# Designing a minibinder against RecX

The target is the regulatory protein RecX from Odoribacter.

Target sequence: MNKEKALSLAAAICSKKEHCSWEIQEKLVKWEIPEKEIDRIMTFLHQHRFIDDARYAQAYAEDKFRFNHWGKQKIALMLHRKKIDPDLISQVLEALDTDTYQEACLTLLKQKMKSLAGEEPYKRKAKLIRFGLSRGFGYEVIDRCLQRLPGHTDEEAENS

Starting binder sequence: SALAEVLAIIRQLRAALRSPNVSPEERRLLVELIRIAAELAFYLDERRRRRRRRRGGDDDDDD

Predicted complex (target, then binder):
Amino acid sequence: MNKEKALSLAAAICSKKEHCSWEIQEKLVKWEIPEKEIDRIMTFLHQHRFIDDARYAQAYAEDKFRFNHWGKQKIALMLHRKKIDPDLISQVLEALDTDTYQEACLTLLKQKMKSLAGEEPYKRKAKLIRFGLSRGFGYEVIDRCLQRLPGHTDEEAENS
Amino acid sequence: SALAEVLAIIRQLRAALRSPNVSPEERRLLVELIRIAAELAFYLDERRRRRRRRRGGDDDDDD
Repeated sequence: MNKEKALSLAAAICSKKEHCSWEIQEKLVKWEIPEKEIDRIMTFLHQHRFIDDARYAQAYAEDKFRFNHWGKQKIALMLHRKKIDPDLISQVLEALDTDTYQEACLTLLKQKMKSLAGEEPYKRKAKLIRFGLSRGFGYEVIDRCLQRLPGHTDEEAENS
Repeated sequence: SALAEVLAIIRQLRAALRSPNVSPEERRLLVELIRIAAELAFYLDERRRRRRRRRGGDDDDDD
């Protein structure tokens, strides 16, 4: 594949949906494009906004948060694996509204709690914590959400 | 310039591709047009860069 064909194919790929720089560079490597030509193609794609890692990271975080119900820790891990700059990852995740984020975690735990009906309160709490962590929510936000669930912390307080 | 005009066409095609209710046939056509336009834009940009190097980009010499 010559560099003109590789460029046009990469431009089409980027136009169908957002891609990060690392993803496109990996494709060009897989297509066996010489490194010098890869650099030139990537420069062109960046210069003309076919690729923009900030735009990508924002779209990725919004999509995974809204539609896959991921917490910030999981989103950050996946963006890091995509070679997104750590400072950019932090900026994108800090832009998520704090109240919206906490409510998403609470909603997730409420829905999970329905499938745990009949579990002992202690076992139910442990399963909710594990589930929230697996979705990428940190322990601090999970704990705050648990205190807002009916009967969860009140039962522990009564037993003290 | 011709490059600027082609890039503007690409922006319009990309916006159309991302709009709601794009049929599969429209999608194929828009993607093909983007490929053609991007190849042309890249060619024009390469030619512009060569012209700069010949006329002004490499004039760092005194004798």

All structures and binding effects described here are computed, and none is measured.

## Design 1: R35->W/A38->L

The starting binder is the first parent sequence. In its second helix, R35 lies against target S8, L9 and A12, while A38 grazes target L7 and A11. True or false: R35->W/A38->L would favor binding.

Prediction: False; it would disfavor binding. No reliable binding arrangement emerges. Two bulky side chains may crowd the target helix, though neither can be blamed individually.

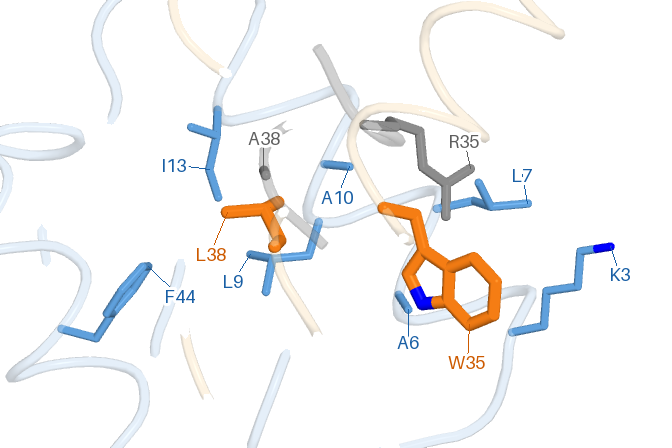
R35->W/A38->L near target L7, L9 and F44, with old side chains gray, new ones orange and target residues blue. The close-ups each come from a single predicted structure, whose polar contacts are dashed; the text follows the consensus of the predictions, so the two can differ.

## Design 2: L7->F

Binder L7, in the first helix, rests on target H48. Does L7->F affect binding?

Prediction: It seems to: binding weakens. The binder's placement becomes uncertain. A rigid aromatic ring may fit less well here than leucine does.

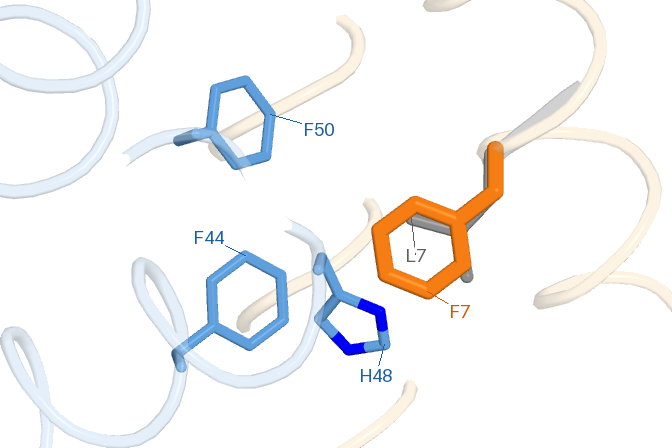
L7->F overlaid on the parent's pose, with target F44, H48 and F50.

## Design 3: L7->T

Threonine is another replacement for the binder leucine touching target H48. What is the effect of L7->T?

Prediction: Unfavorable: binding suffers. Again there is no dependable pose. With both a larger ring and a smaller polar group faring worse, the site appears to suit leucine's size and hydrophobicity.

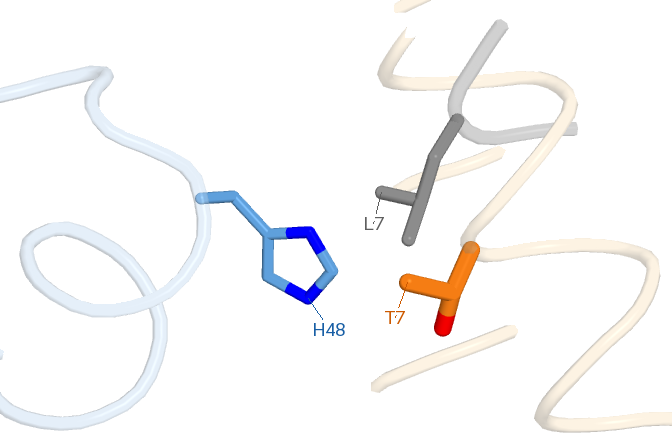
L7->T beside target H48.

## Design 4: Q12->G/L29->V

Neither binder Q12, in the first helix, nor L29, in the second, keeps a steady hold on the target. Would Q12->G/L29->V bind better or worse than the parent sequence?

Prediction: Worse. The complex is poorly defined, and lost contacts cannot explain why. Glycine and valine both favor helices less than the residues they replace, so the binder's fold may suffer.

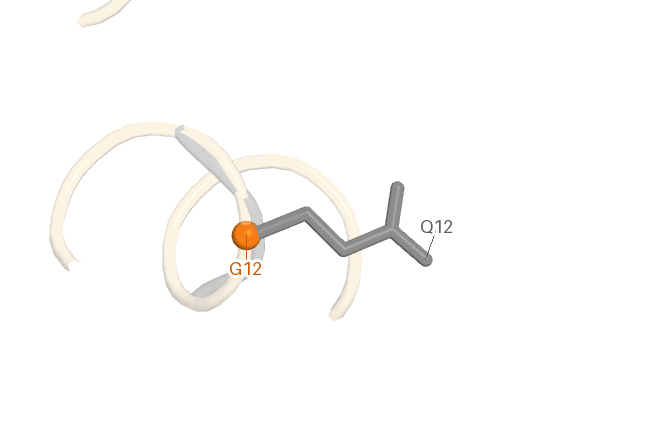
Q12->G, with no target residue near enough to draw.

## Design 5: R49->H

Binder R49, in the second helix, leans on target R40, bringing positive charges together. True or false: R49->H would favor binding.

Prediction: False; binding would be about the same. Histidine makes no lasting contact with the target. Relief of repulsion may offset the lost packing, or the position may simply matter little. The mutation is not kept.

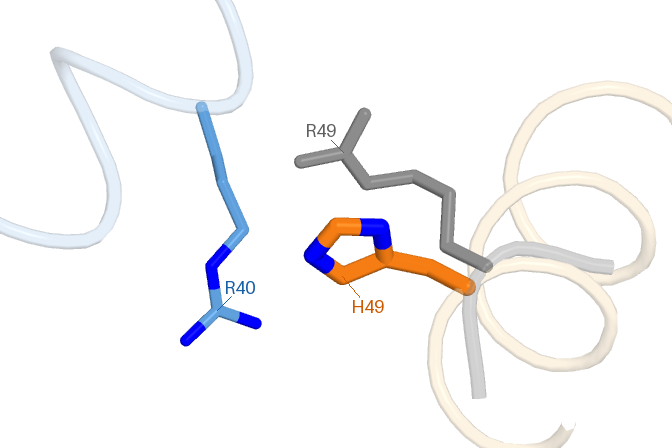
R49->H with target R40.

## Design 6: A38->N/R49->K

Binder A38 lightly brushes target L7 and A11, and binder R49 adjoins target R40. Does A38->N/R49->K change binding?

Prediction: It seems to: binding weakens. No clear pose is found. Asparagine puts a polar group beside nonpolar residues, a plausible cost, but its effect cannot be separated from the lysine's.

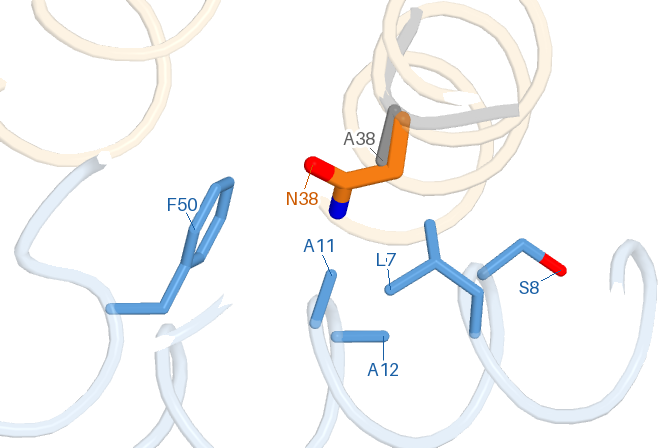
A38->N overlaid on the parent's pose, with target L7, S8, A11, A12 and F50.

## Design 7: F42->M

Binder F42, in the second helix, nestles among target K3, E4, L7, R40 and F44. How would you characterize the effect of F42->M?

Prediction: Neutral: binding is essentially unaltered. However, the binder adopts a different pose, in which methionine has no stable target contact. The tie therefore does not show that methionine can fill the ring's place, and F42 stays.

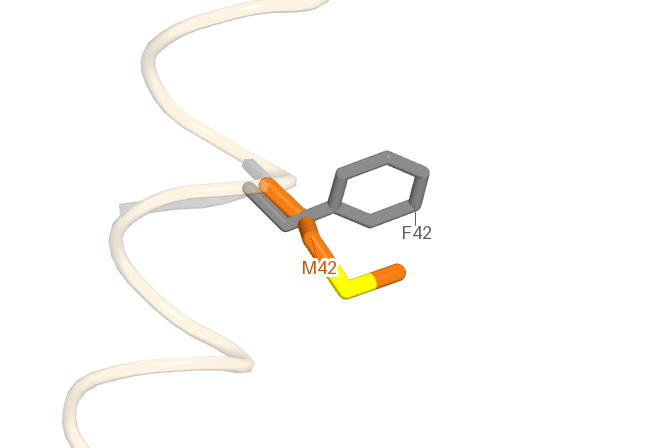
F42->M, with the old binder overlaid on the new pose and no target residue near enough to draw.

## Design 8: A41->K

Binder A41, in the second helix, just reaches target F44. Would A41->K bind better or worse than the parent sequence?

Prediction: Worse. The model cannot place the binder with confidence. A long, charged side chain probably suits the space beside this aromatic ring poorly.

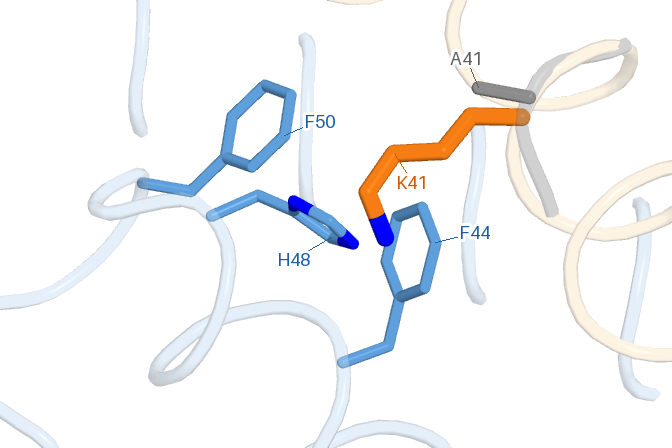
A41->K overlaid on the parent's pose, with target F44, H48 and F50.

## Design 9: V31->M

Binder V31, in the second helix, sits against target K16. True or false: V31->M would favor binding.

Prediction: False; it would disfavor binding. The pose is unresolved. Methionine is still hydrophobic, so its added length and flexibility are the likelier problems.

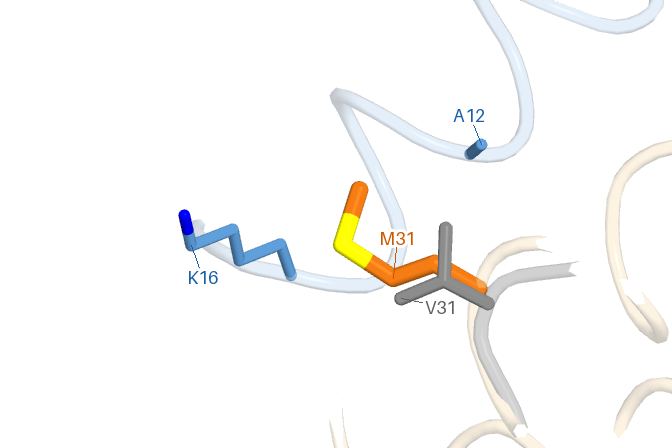
V31->M near target A12 and K16.

## Design 10: V31->L

Leucine offers a more modest enlargement of the binder valine that meets target K16. Does V31->L affect binding?

Prediction: It seems to: binding weakens. This design also lacks a trustworthy pose. Together with the methionine result, that suggests there is room for compact valine and little more.

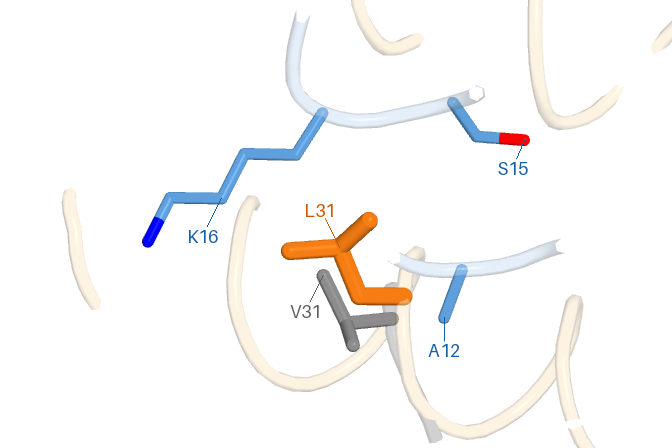
V31->L near target A12, S15 and K16.

## Design 11: A38->Y/E46->P

Binder A38 skims target L7 and A11, while E46, farther along the second helix, forms salt bridges with target K3 and R40. What is the effect of A38->Y/E46->P?

Prediction: Neutral: binding is about the same, though no convincing pose supports this. The tie is unexplained, since proline removes the charge and tends to disrupt helices. It is weak evidence that either mutation is tolerated, and neither is kept.

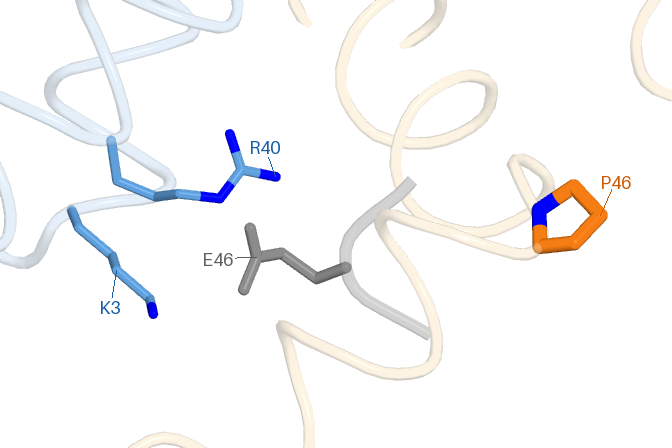
E46->P overlaid on the parent's pose, with target K3 and R40.

## Design 12: R35->K/F42->W

Binder R35 covers target S8, L9 and A12, and binder F42 meets target K3, E4, L7, R40 and F44. Would R35->K/F42->W bind better or worse than the parent sequence?

Prediction: Worse. The binder finds no well-defined position. Both mutations preserve chemical class, but tryptophan may be too large for its site; a cost from lysine is also possible.

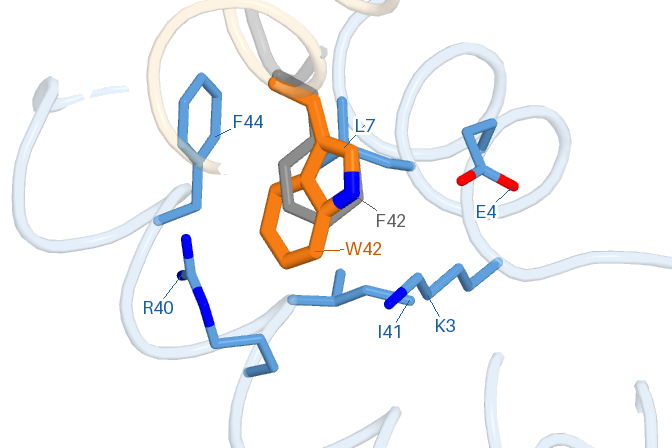
F42->W overlaid on the parent's pose, with target K3, L7, R40, I41 and F44.

## Design 13: R14->D/R49->Q

Binder R14, in the first helix, hydrogen-bonds to target S15 and the backbone of target R49, and lies on target F50 near positively charged R55. The binder's own R49 touches target R40. True or false: R14->D/R49->Q would favor binding.

Prediction: False; it would disfavor binding. No credible pose results, although both mutations remove like-charge pairings. Short aspartate cannot reproduce arginine's reach or donate its hydrogen bonds, which may be the main loss, but it is not tested alone.

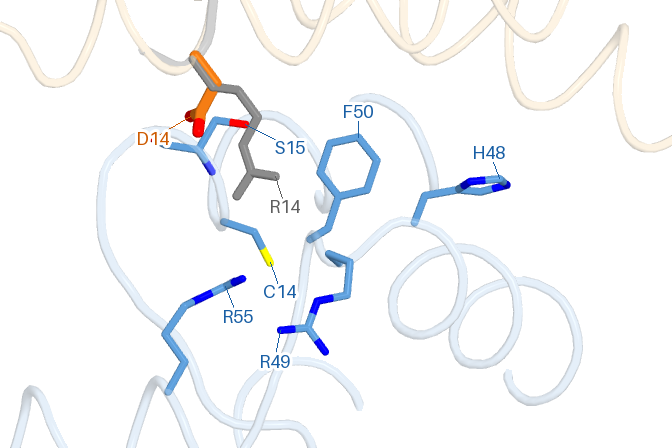
R14->D overlaid on the parent's pose, with target S15, R49, F50 and R55.

## Design 14: A15->I/D45->E

Binder A15, in the first helix, has no regular target contact. Binder D45, in the second, forms a salt bridge with target R40 and touches F44. Does A15->I/D45->E affect binding?

Prediction: It seems to: binding improves, and this becomes the parent sequence. E45 gives up the salt bridge, keeps the packing on target F44, and now both contacts and hydrogen-bonds to H48. Binder R53 also comes near the like charge of target R40. Glutamate's extra reach is a plausible explanation, but I15, though still without a steady contact, could contribute indirectly.

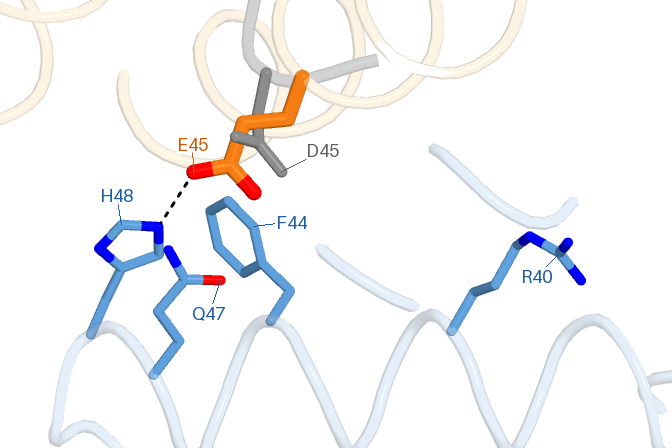
D45->E among target R40, F44, Q47 and H48.

## Design 15: A41->G

In the new parent sequence, binder A41 sits against target F44. How would you characterize the effect of A41->G?

Prediction: Unfavorable: binding suffers. The pose becomes unreliable. Glycine removes the contacting methyl group and may loosen the helix. Since lysine also fares worse, a small nonpolar side chain seems the best fit.

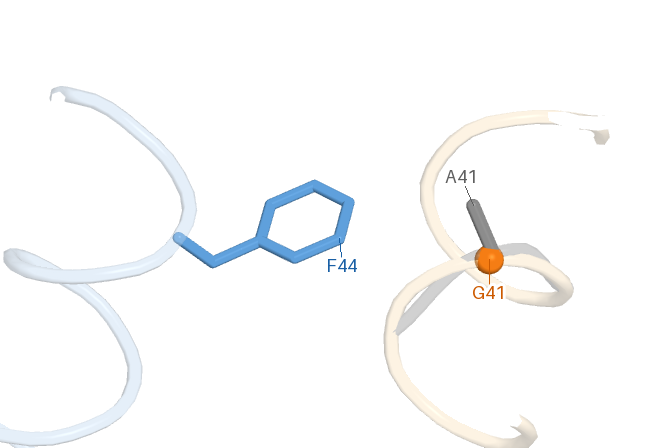
A41->G beside target F44.

## Design 16: E46->S

Binder E46 pairs with the positive charges of target K3 and R40, though it also lies near negative E37. Would E46->S bind better or worse than the parent sequence?

Prediction: Worse. No firm pose is obtained. Short, neutral serine cannot form the salt bridges, which probably matters in this parent. The inference is tentative because A38->Y/E46->P also removes the charge and ties with the starting binder.

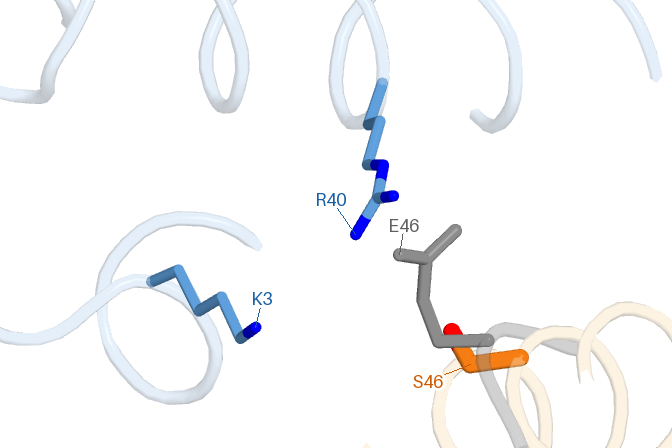
E46->S with target K3 and R40.

## Design 17: E39->Q

Binder E39, in the second helix, lies against target E4. True or false: E39->Q would favor binding.

Prediction: True, and by a large margin. Q39 keeps the contact with target E4. Glutamine has nearly the same shape as glutamate but no charge, so it likely preserves the fit while removing repulsion between acidic side chains. This design is the new parent sequence.

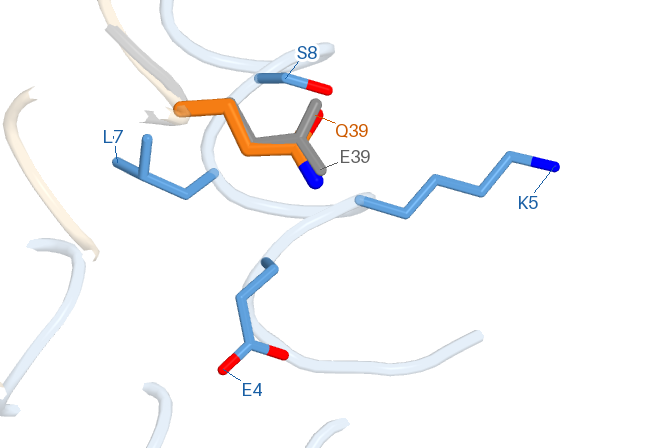
E39->Q near target E4, K5, L7 and S8.

## Design 18: R35->S

Binder R35 now rests on target S8 and A12. Does R35->S affect binding?

Prediction: It seems to: binding improves, and the mutation is kept. S35 retains both contacts and adds a backbone-mediated hydrogen bond with target S8, while neighboring binder I34 gains contact with target F50. A small residue may let the helices sit closer. That fits the poorer results with tryptophan and lysine here, although each comes with a second mutation.

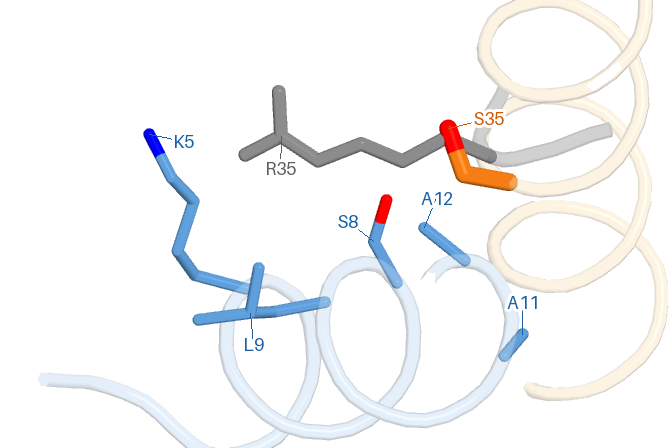
R35->S near target S8, L9, A11 and A12.

## What RecX wants from a binder

The best design carries A15->I/R35->S/E39->Q/D45->E. It is predicted to bind far better than the starting binder, with a confidently modeled interface.

Final binder sequence: SALAEVLAIIRQLRIALRSPNVSPEERRLLVELISIAAQLAFYLEERRRRRRRRRGGDDDDDD

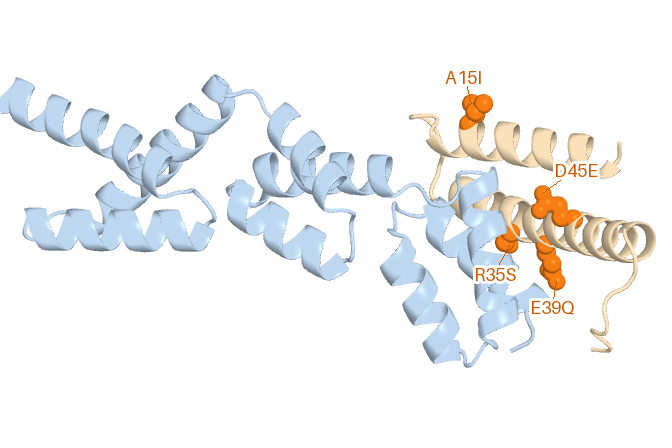
The final complex, with the target pale blue, the binder pale orange and the mutated side chains as orange spheres.

The predictions favor closely fitted nonpolar side chains around the target's F44, H48 and F50. Binder L7 meets target H48, binder I10 and I34 meet F50, and the small binder A38 and A41 lie against F44. Binder F42 spans target K3, L7, R40, I41 and F44; its only replacement tested alone changes the pose. The roles of I10 and I34 rest on the structure, as neither is mutated.

Along the target's first helix, the predictions favor compact residues and an uncharged neighbor for E4: binder valine at 31 against target A12 and K16, serine at 35 against S8 and A12, and glutamine at 39 against E4 and S8. Neutralizing position 39 gives the largest predicted gain.

Long polar side chains appear to complete the interface. Binder R14 hydrogen-bonds to the backbone of target H48 and R49, binder E45 hydrogen-bonds to H48, and binder E46 pairs with target K3 and R40. The evidence for positions 14 and 45 comes from paired mutations.

The predictions argue against an acid at binder position 39, longer side chains at 31, phenylalanine or threonine at 7, lysine or glycine at 41, and serine at 46. More tentatively, they discourage bulk at 35 and helix-weakening mutations away from the interface. Like charges need judging case by case: removing the one facing target E4 is predicted to help greatly, while removing the one at binder position 49 brings no predicted gain.